# Mutating a minibinder against an N-acetyltransferase domain-containing protein

The target is an N-acetyltransferase domain-containing protein.

Target sequence: MEFYIRPIEIGDGKGINELRRMPGVFENILGIPSEQLKRNEDFIANLDANQHQFVAVARSQDGQEVIIGHAGLTVYPNQRMRHSGGIGIMIHKDYQNQGVGNALLGRLVDVADNWLMLVRIELTVFADNARAIHLYERFGFEKEGVKRLAAIRNGKYEDEYLMARINRSNYNPQS

Starting binder sequence: MEIEEIVEKLKEKFDNVTIAYDGDAVSVVIQDEDDPDDAYTIRMRPGKPATFAPSKKPEEKGGDTLLFKELRKELKELGLI

Predicted complex (target, then binder):
């Protein structure tokens, strides 16, 4: 299977809406199955300079392109937090465990480390999402704490882990 | 050897291959047939050394697998390690 990474585009709203509402995806993000297409279109239309959004795109045998992953990095706008950002990743159910997460996270980490020179990137993840936690650990993310009863999922209150990646080589942003 | 040539040779030699394109970077992910969580990623960019990263340490799977041994041999023949 082959796919490519590109920046998000204005026309991606439908593909992202479908991805976010997909069974096997929406349960592990803070999405709702009734998520409106307009919400996704408005998100894309209102992106600012602090947001770095990428999609993974696969081509089917008939030449149709399918969005199989979405990842974003948001640099915190507060001046005292400009060295840090938050990330989120979601992957199409049928394309999980095929390197899509590695490629998307690799792109975000490259932007964070080499183009923005961030010191800290962080995320939250459901405590039982072992696959996502292993992915983050491979990129040097470490658990910093437990957010107890952080979100509702399927009739239960679920814990989340706070995980962060520290790039110590970026502590000295001056040459 | 050109990155495209390396990609084609790896696709010919191994099964369960995924190719990711990201700007000038190309990643080849080769998954174990019996354990999809046991995968190897080769990341290549023009003008930079290739990187090779297994997803599991040998002790997590009882030592080096056949896939790892075959891949290491092929990467050495390709001049990547």
């Amino acid at each position: 299977m082959e796919f490519y990474i590109r920046p998000i585009e204005i026309g991606d709203g439908k593909g992202i809406n479908e991805l976010r509402r997909m069974p096997g995806v929406f349960e592990n993000i803070l999405g709702i199955p009734s998520e409106q297409l307009k919400r996704n279109e408005d998100f894309i239309a209102n992106l600012d300079a602090n947001q770095h959004q990428f999609v993974a795109v696969a081509r089917s045998q008939d030449g149709q392109e399918v969005i199989i992953g979405h990842a974003g990095l948001t640099v915190y706008p507060n001046q005292r937090m400009r060295h840090s950002g938050g990330i989120g990743i979601m992957i199409h159910k049928d394309y999980q465990n095929q390197g899509v997460g590695n490629a998307l996270l690799g792109r975000l980490v490259d932007v964070a480390d080499n183009w923005l020179m961030l010191v800290r990137i962080e995320l939250t993840v459901f405590a039982d999402n072992a696959r996502a936690i292993h992915l983050y650990e491979r990129f040097g993310f470490e658990k910093e704490g437990v957010k107890r009863l952080a979100a509702i999922r399927n009739g239960k209150y679920e814990d989340e882990y706070l995980m962060a990646r520290i790039n110590r080589s970026n502590y000295n942003p001056q040459s | 050897m050109e990155i495209e040539e390396i990609v084609e040779k790896l696709k010919e030699k191994f099964d369960n291959v995924t190719i990711a394109y990201d700007g000038d970077a190309v990643s080849v992910v080769i998954q174990d047939e019996d354990d999809p969580d046991d995968a190897y990623t080769i990341r290549m960019r023009p003008g930079k050394p290739a990187t090779f990263a297994p997803s599991k340490k040998p002790e997590e799977k009882g030592g080096d697998t056949l896939l790892f041994k075959e891949l290491r041999k092929e990467l050495k023949e390709l001049g990547l390690i």

All structures and outcomes below are computed predictions, and none has been tested by experiment.

## 1. Ala53Thr and Asp64Ser

Neither Ala53, on the binder's fourth strand, nor its loop residue Asp64 touches the target consistently. With both mutated, computed binding is about the same, and the starting design stays. Thr53 now meets target Arg138 and Phe139, but the added contact brings no evident benefit.

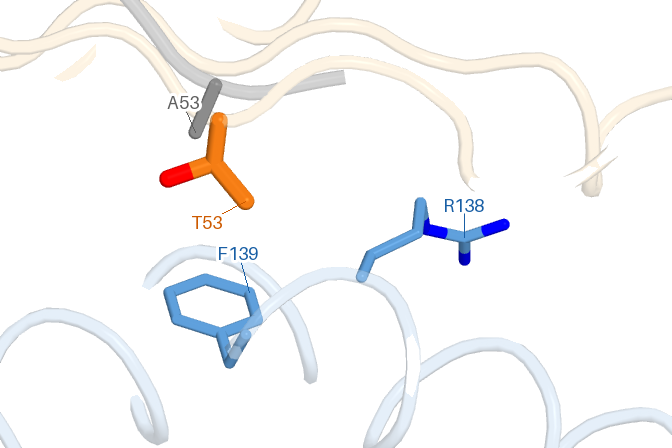
Ala53Thr near target Arg138 and Phe139, with the old binder overlaid on the new pose, the old side chain gray, the new orange and target residues blue. These views use one predicted model apiece and draw its polar contacts as dashes; the description keeps to bonds found in a majority of the models.

## 2. Ala20Thr and Gln31Asn

Ala20, on the binder's first strand, rests against target Phe3, while Gln31, on its second, hydrogen-bonds to the backbone of target Asn97. Predicted affinity falls sharply, and no reliable complex emerges. Branched threonine may crowd a tight site, or the shorter asparagine may miss its hydrogen bond. Both mutations are dropped.

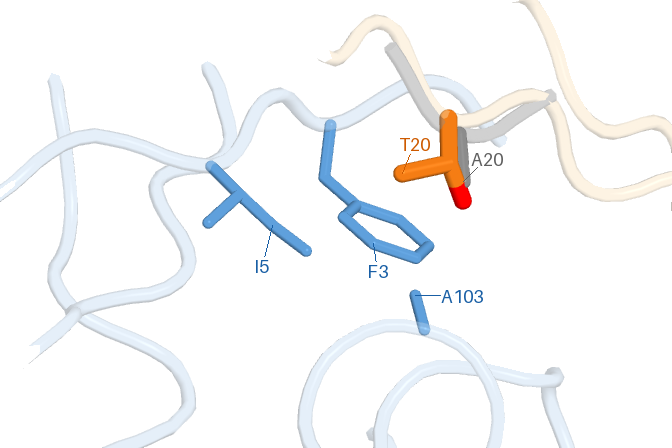
Ala20Thr with target Phe3, Ile5 and Ala103.

## 3. Gln31Thr and Pro36Gln

Binder Gln31 hydrogen-bonds to target Asn97, which the binder's loop residue Pro36 only grazes. The calculation is essentially indifferent to this pair, and neither is kept. Both new side chains merely brush Asn97, suggesting that the hydrogen bond is dispensable and that Ala20Thr is the likelier problem in variant 2.

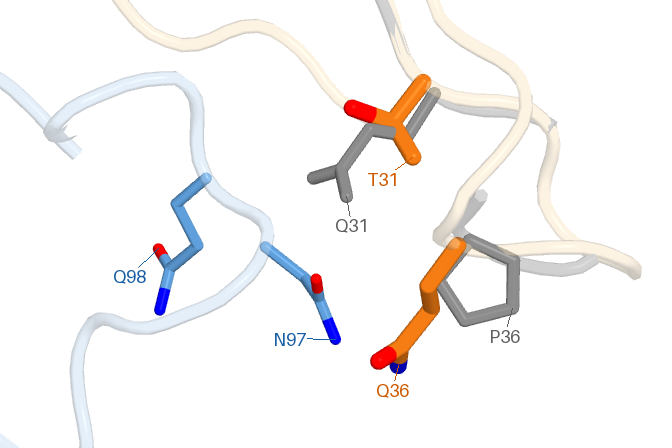
Gln31Thr and Pro36Gln beside target Asn97 and Gln98.

## 4. Asp22Gly and Arg45Pro

Asp22, on the binder's first strand, lies against target Ile5 and Arg107 and forms a salt bridge with the latter. Binder Arg45, in a loop, hardly reaches target Asp110. This variant is strongly disfavored by the calculation and cannot be placed with confidence. Glycine removes the charge and proline restricts the backbone, so either could be responsible.

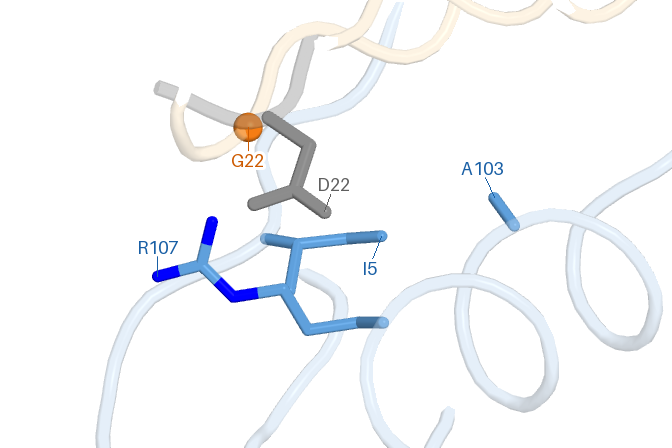
Asp22Gly with target Ile5, Ala103 and Arg107.

## 5. Asp22Lys and Asp37Asn

Two binder acids change: Asp22, paired with target Arg107, and loop residue Asp37, which hydrogen-bonds to target Asn97 and pairs with target Arg131. Computed binding goes down steeply, leaving no dependable pose. Lysine plausibly repels Arg107, and neutral asparagine cannot form a salt bridge, but the two effects are not separated.

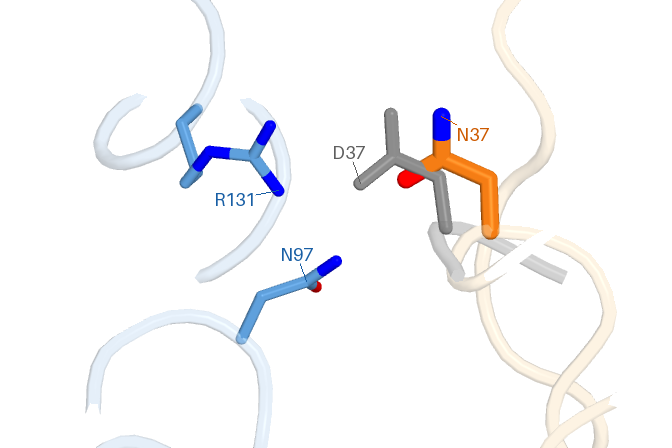
Asp37Asn near target Asn97 and Arg131, with the variant overlaid on the earlier pose.

## 6. Ser27Thr and Ala53Tyr

Ser27 and Ala53, on the binder's second and fourth strands, make no lasting target contact. Predicted affinity rises greatly, and this becomes the best design so far.

Thr27 sits against target Ala103, and Tyr53 against target Phe139. Binder Val29 and Thr41 also gain contact with target Asn102, and binder Asp37 adds packing against target Arg131. The extra methyl group and aromatic ring probably fill space between the binder's sheet and the target's helices, though neither mutation can take sole credit.

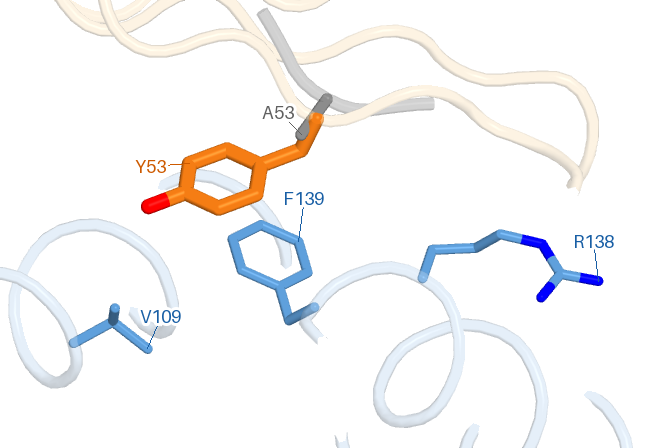
Ala53Tyr with target Val109, Arg138 and Phe139, the old binder overlaid on the new pose.

## 7. Asp38Glu and Pro54Met

In the binder's loops, Asp38 has no regular partner and Pro54 grazes target Arg138. Computed binding goes up, so both mutations join Thr27 and Tyr53 in the best design so far.

Glu38 and Met54 only brush Arg138. Elsewhere in the binder, Asp37 gains a backbone hydrogen bond to that residue, Tyr53 reaches target Val109, and Arg43 leaves target Gly106. The benefit may be indirect, arising from how the loops settle.

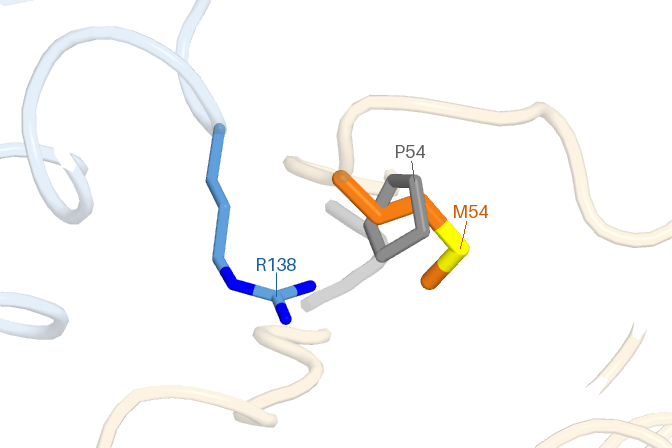
Pro54Met beside target Arg138.

## 8. Tyr21Arg and Ser55Pro

Tyr21, on the binder's first strand, contacts target Glu2 and Tyr4 and shares backbone hydrogen bonds with target Phe3 and Ile5. Binder Ser55, in a loop, touches target Arg138 and bonds to it backbone to backbone. Predicted affinity holds about level, and the variant is set aside.

Arg21 keeps the backbone pairing and forms a salt bridge with target Glu2, but binder Lys11 loses its own, perhaps an even trade. Pro55, lacking an amide hydrogen, makes no bond to Arg138.

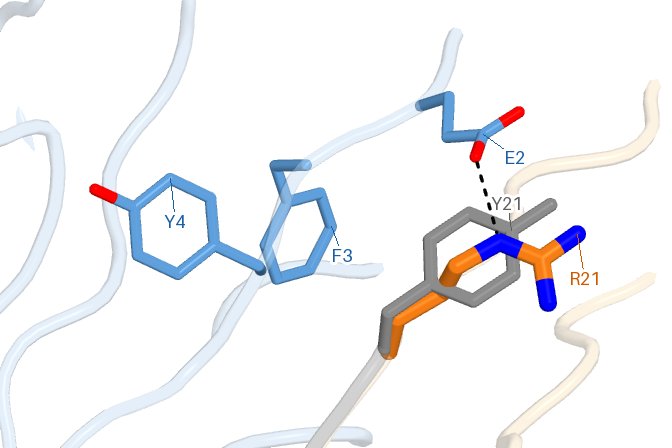
Tyr21Arg with target Glu2, Phe3 and Tyr4.

## 9. Asp15Glu and Ser55Pro

The binder's loop residue Asp15 has no stable target contact, whereas its Ser55 bonds to the backbone of target Arg138. There is little change in computed binding, and neither mutation is adopted. Glu15 finds no partner, and Pro55 rests on Arg138 without the hydrogen bond, which therefore seems to contribute little.

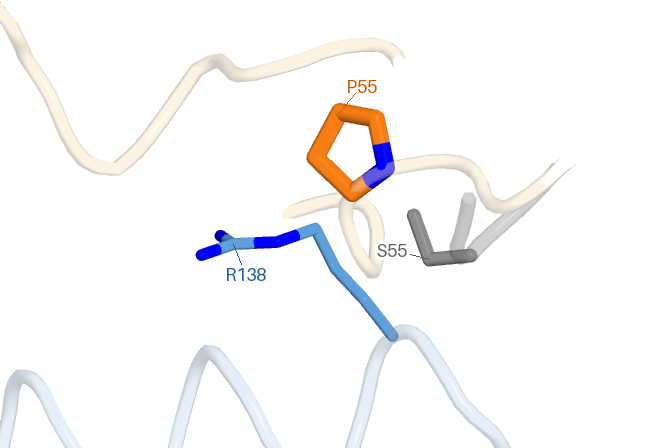
Ser55Pro beside target Arg138, with the old binder overlaid on the new pose.

## 10. Asp34Lys and Glu74Ala

Asp34 lies in a binder loop and Glu74 in its second helix, and neither engages the target steadily. The calculation rates the variant about equal to the best design so far, which stands. The new residues are likewise unengaged, probably explaining why these charge changes are tolerated.

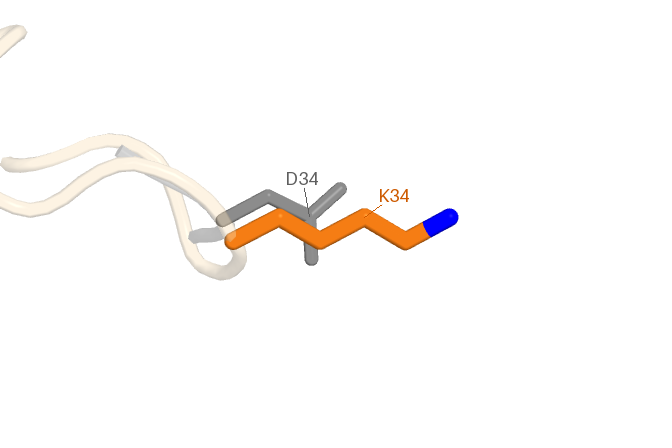
Asp34Lys, with no target residue near enough to show.

## 11. Thr18Met and Tyr53Ser

Thr18, on the binder's first strand, touches target Met1 and Phe3 and hydrogen-bonds to the backbone of target Gln98. Binder Tyr53 covers target Gly106, Val109 and Phe139. A large fall in predicted affinity follows, with no trustworthy pose. Serine is probably too small to cover that hydrophobic patch, while methionine adds length and removes a hydroxyl; either or both may matter.

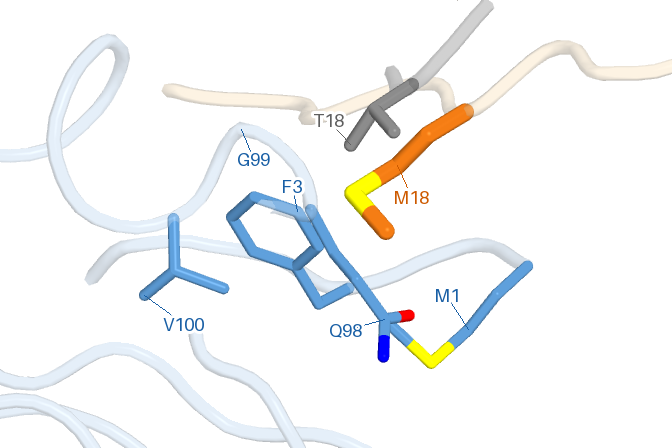
Thr18Met among target Met1, Phe3, Gln98, Gly99 and Val100.

## 12. Ala20Arg and Asp22Ala

Binder Ala20 contacts target Phe3, and binder Asp22 contacts target Ile5 and Arg107. The calculation heavily disfavors the pair and finds no convincing placement. Arginine may not fit at position 20, and alanine cannot maintain the salt bridge to Arg107.

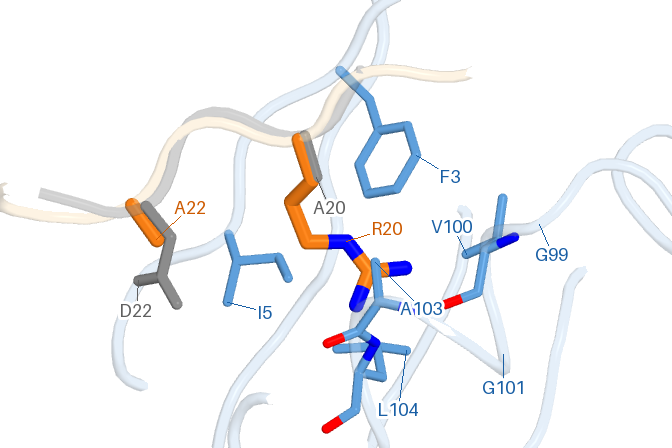
Ala20Arg and Asp22Ala near target residues including Phe3, Ile5 and Ala103, with the variant overlaid on the earlier pose.

## 13. Met54Ala and Ser55Pro

Binder Met54 skims target Arg138, while binder Ser55 bonds to its backbone. Computed binding scarcely moves, and the best design so far is retained. Ala54 still skims Arg138 and Pro55 leans on it, although binder Tyr53 loses contact with target Val109. The methionine side chain appears unnecessary, consistent with an indirect gain in variant 7.

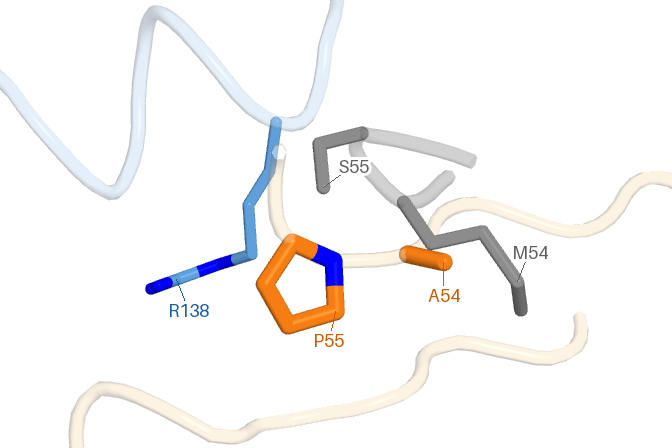
Met54Ala and Ser55Pro beside target Arg138, with the old binder overlaid on the new pose.

## 14. Ala20Leu and Gln31His

Binder Ala20 rests on target Phe3; binder Gln31 bonds to target Asn97 and touches target Gln98. Predicted affinity falls a long way, and the binder's position becomes uncertain. Leucine is hydrophobic, so size is a plausible common problem at position 20, though every enlargement there comes with a second mutation.

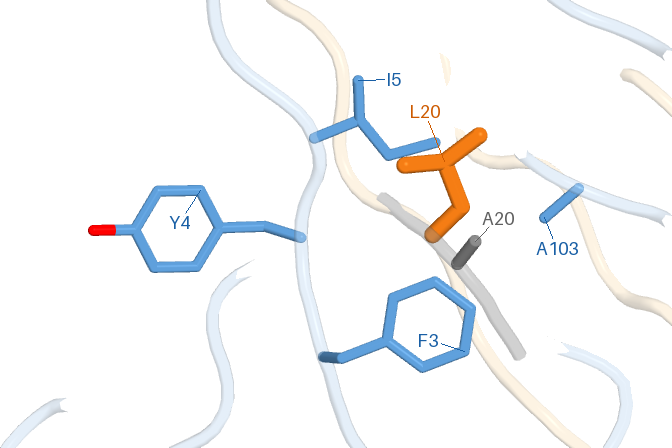
Ala20Leu with target Phe3, Tyr4, Ile5 and Ala103.

## 15. Tyr21Arg and Pro36Asp

Binder Tyr21 lies against target Glu2 and Tyr4, and binder Pro36 now rests on target Asn97. Computed binding goes down.

Arg21 again replaces binder Lys11 in the salt bridge with Glu2. Asp36 pairs with target Arg131, but binder Asp37 loses that bridge. Because Tyr21Arg is tolerated in variant 8, suspicion falls on Pro36Asp, which gives up packing and may compete with its acidic neighbor.

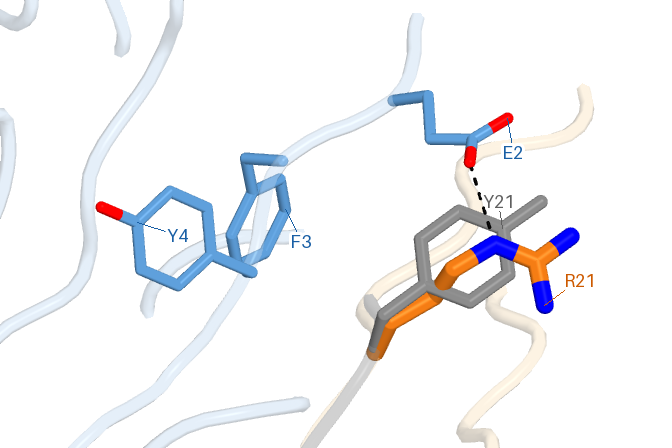
Tyr21Arg alongside target Glu2, Phe3 and Tyr4.

## 16. Arg43Val and Arg45Ile

Arg43, on the binder's third strand, forms a salt bridge with target Asp110 and touches target Arg107 despite their like charges. Binder Arg45 grazes target Asp110 and Trp115. The variant is disfavored by the calculation.

Val43 contacts target Gly106, Ile45 only brushes target Arg107 and Asp110, and binder Asp22 loses its packing against Arg107. Giving up the salt bridge likely costs more than relieving the repulsion gains.

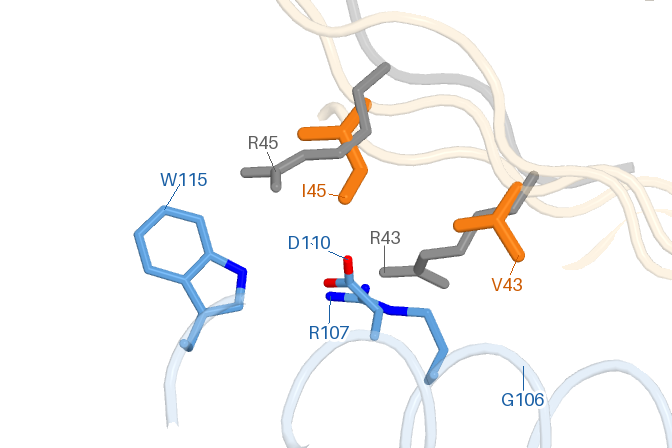
Arg43Val and Arg45Ile with target Gly106, Arg107, Asp110 and Trp115.

## What the predictions favor

The best design overall is variant 7, carrying Ser27Thr, Asp38Glu, Ala53Tyr and Pro54Met. Its interface is confidently modelled, and its predicted affinity is far above that of the start.

Final binder sequence: MEIEEIVEKLKEKFDNVTIAYDGDAVTVVIQDEDDPDEAYTIRMRPGKPATFYMSKKPEEKGGDTLLFKELRKELKELGLI

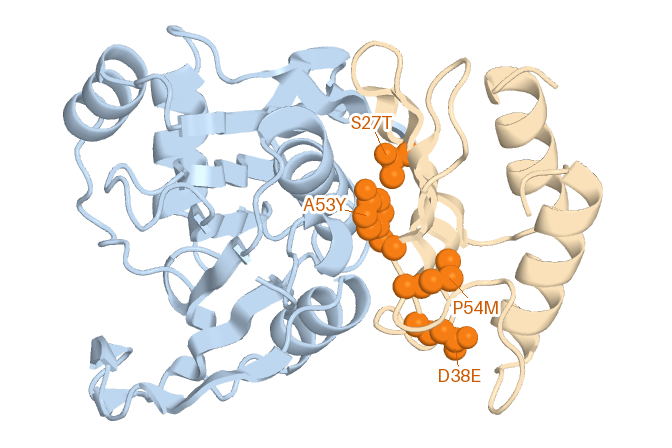
The final complex, with the target pale blue, the binder pale orange and side chains that differ from the start as orange spheres.

The predictions favor a binder strand that pairs, through the backbones of Val17, Ile19 and Tyr21, with target Met1, Phe3 and Ile5. Along that strand, they appear to favor a small residue at 20 and an acid at 22, facing target Arg107.

Against the target's helices, the favored combination is threonine at binder position 27, on target Ala103, and a large aromatic at 53, over target Gly106, Val109 and Phe139. Binder Asp37 and Arg43 supply complementary charges for target Arg131 and Asp110. The hydrogen bonds of binder Gln31 and Ser55 seem less important.

Since the mutations come in pairs, advice on single positions remains an inference. The calculations argue against enlarging binder Ala20, removing the charges of Asp22 or Arg43, placing an acid at 36, or shrinking Tyr53 while lengthening Thr18.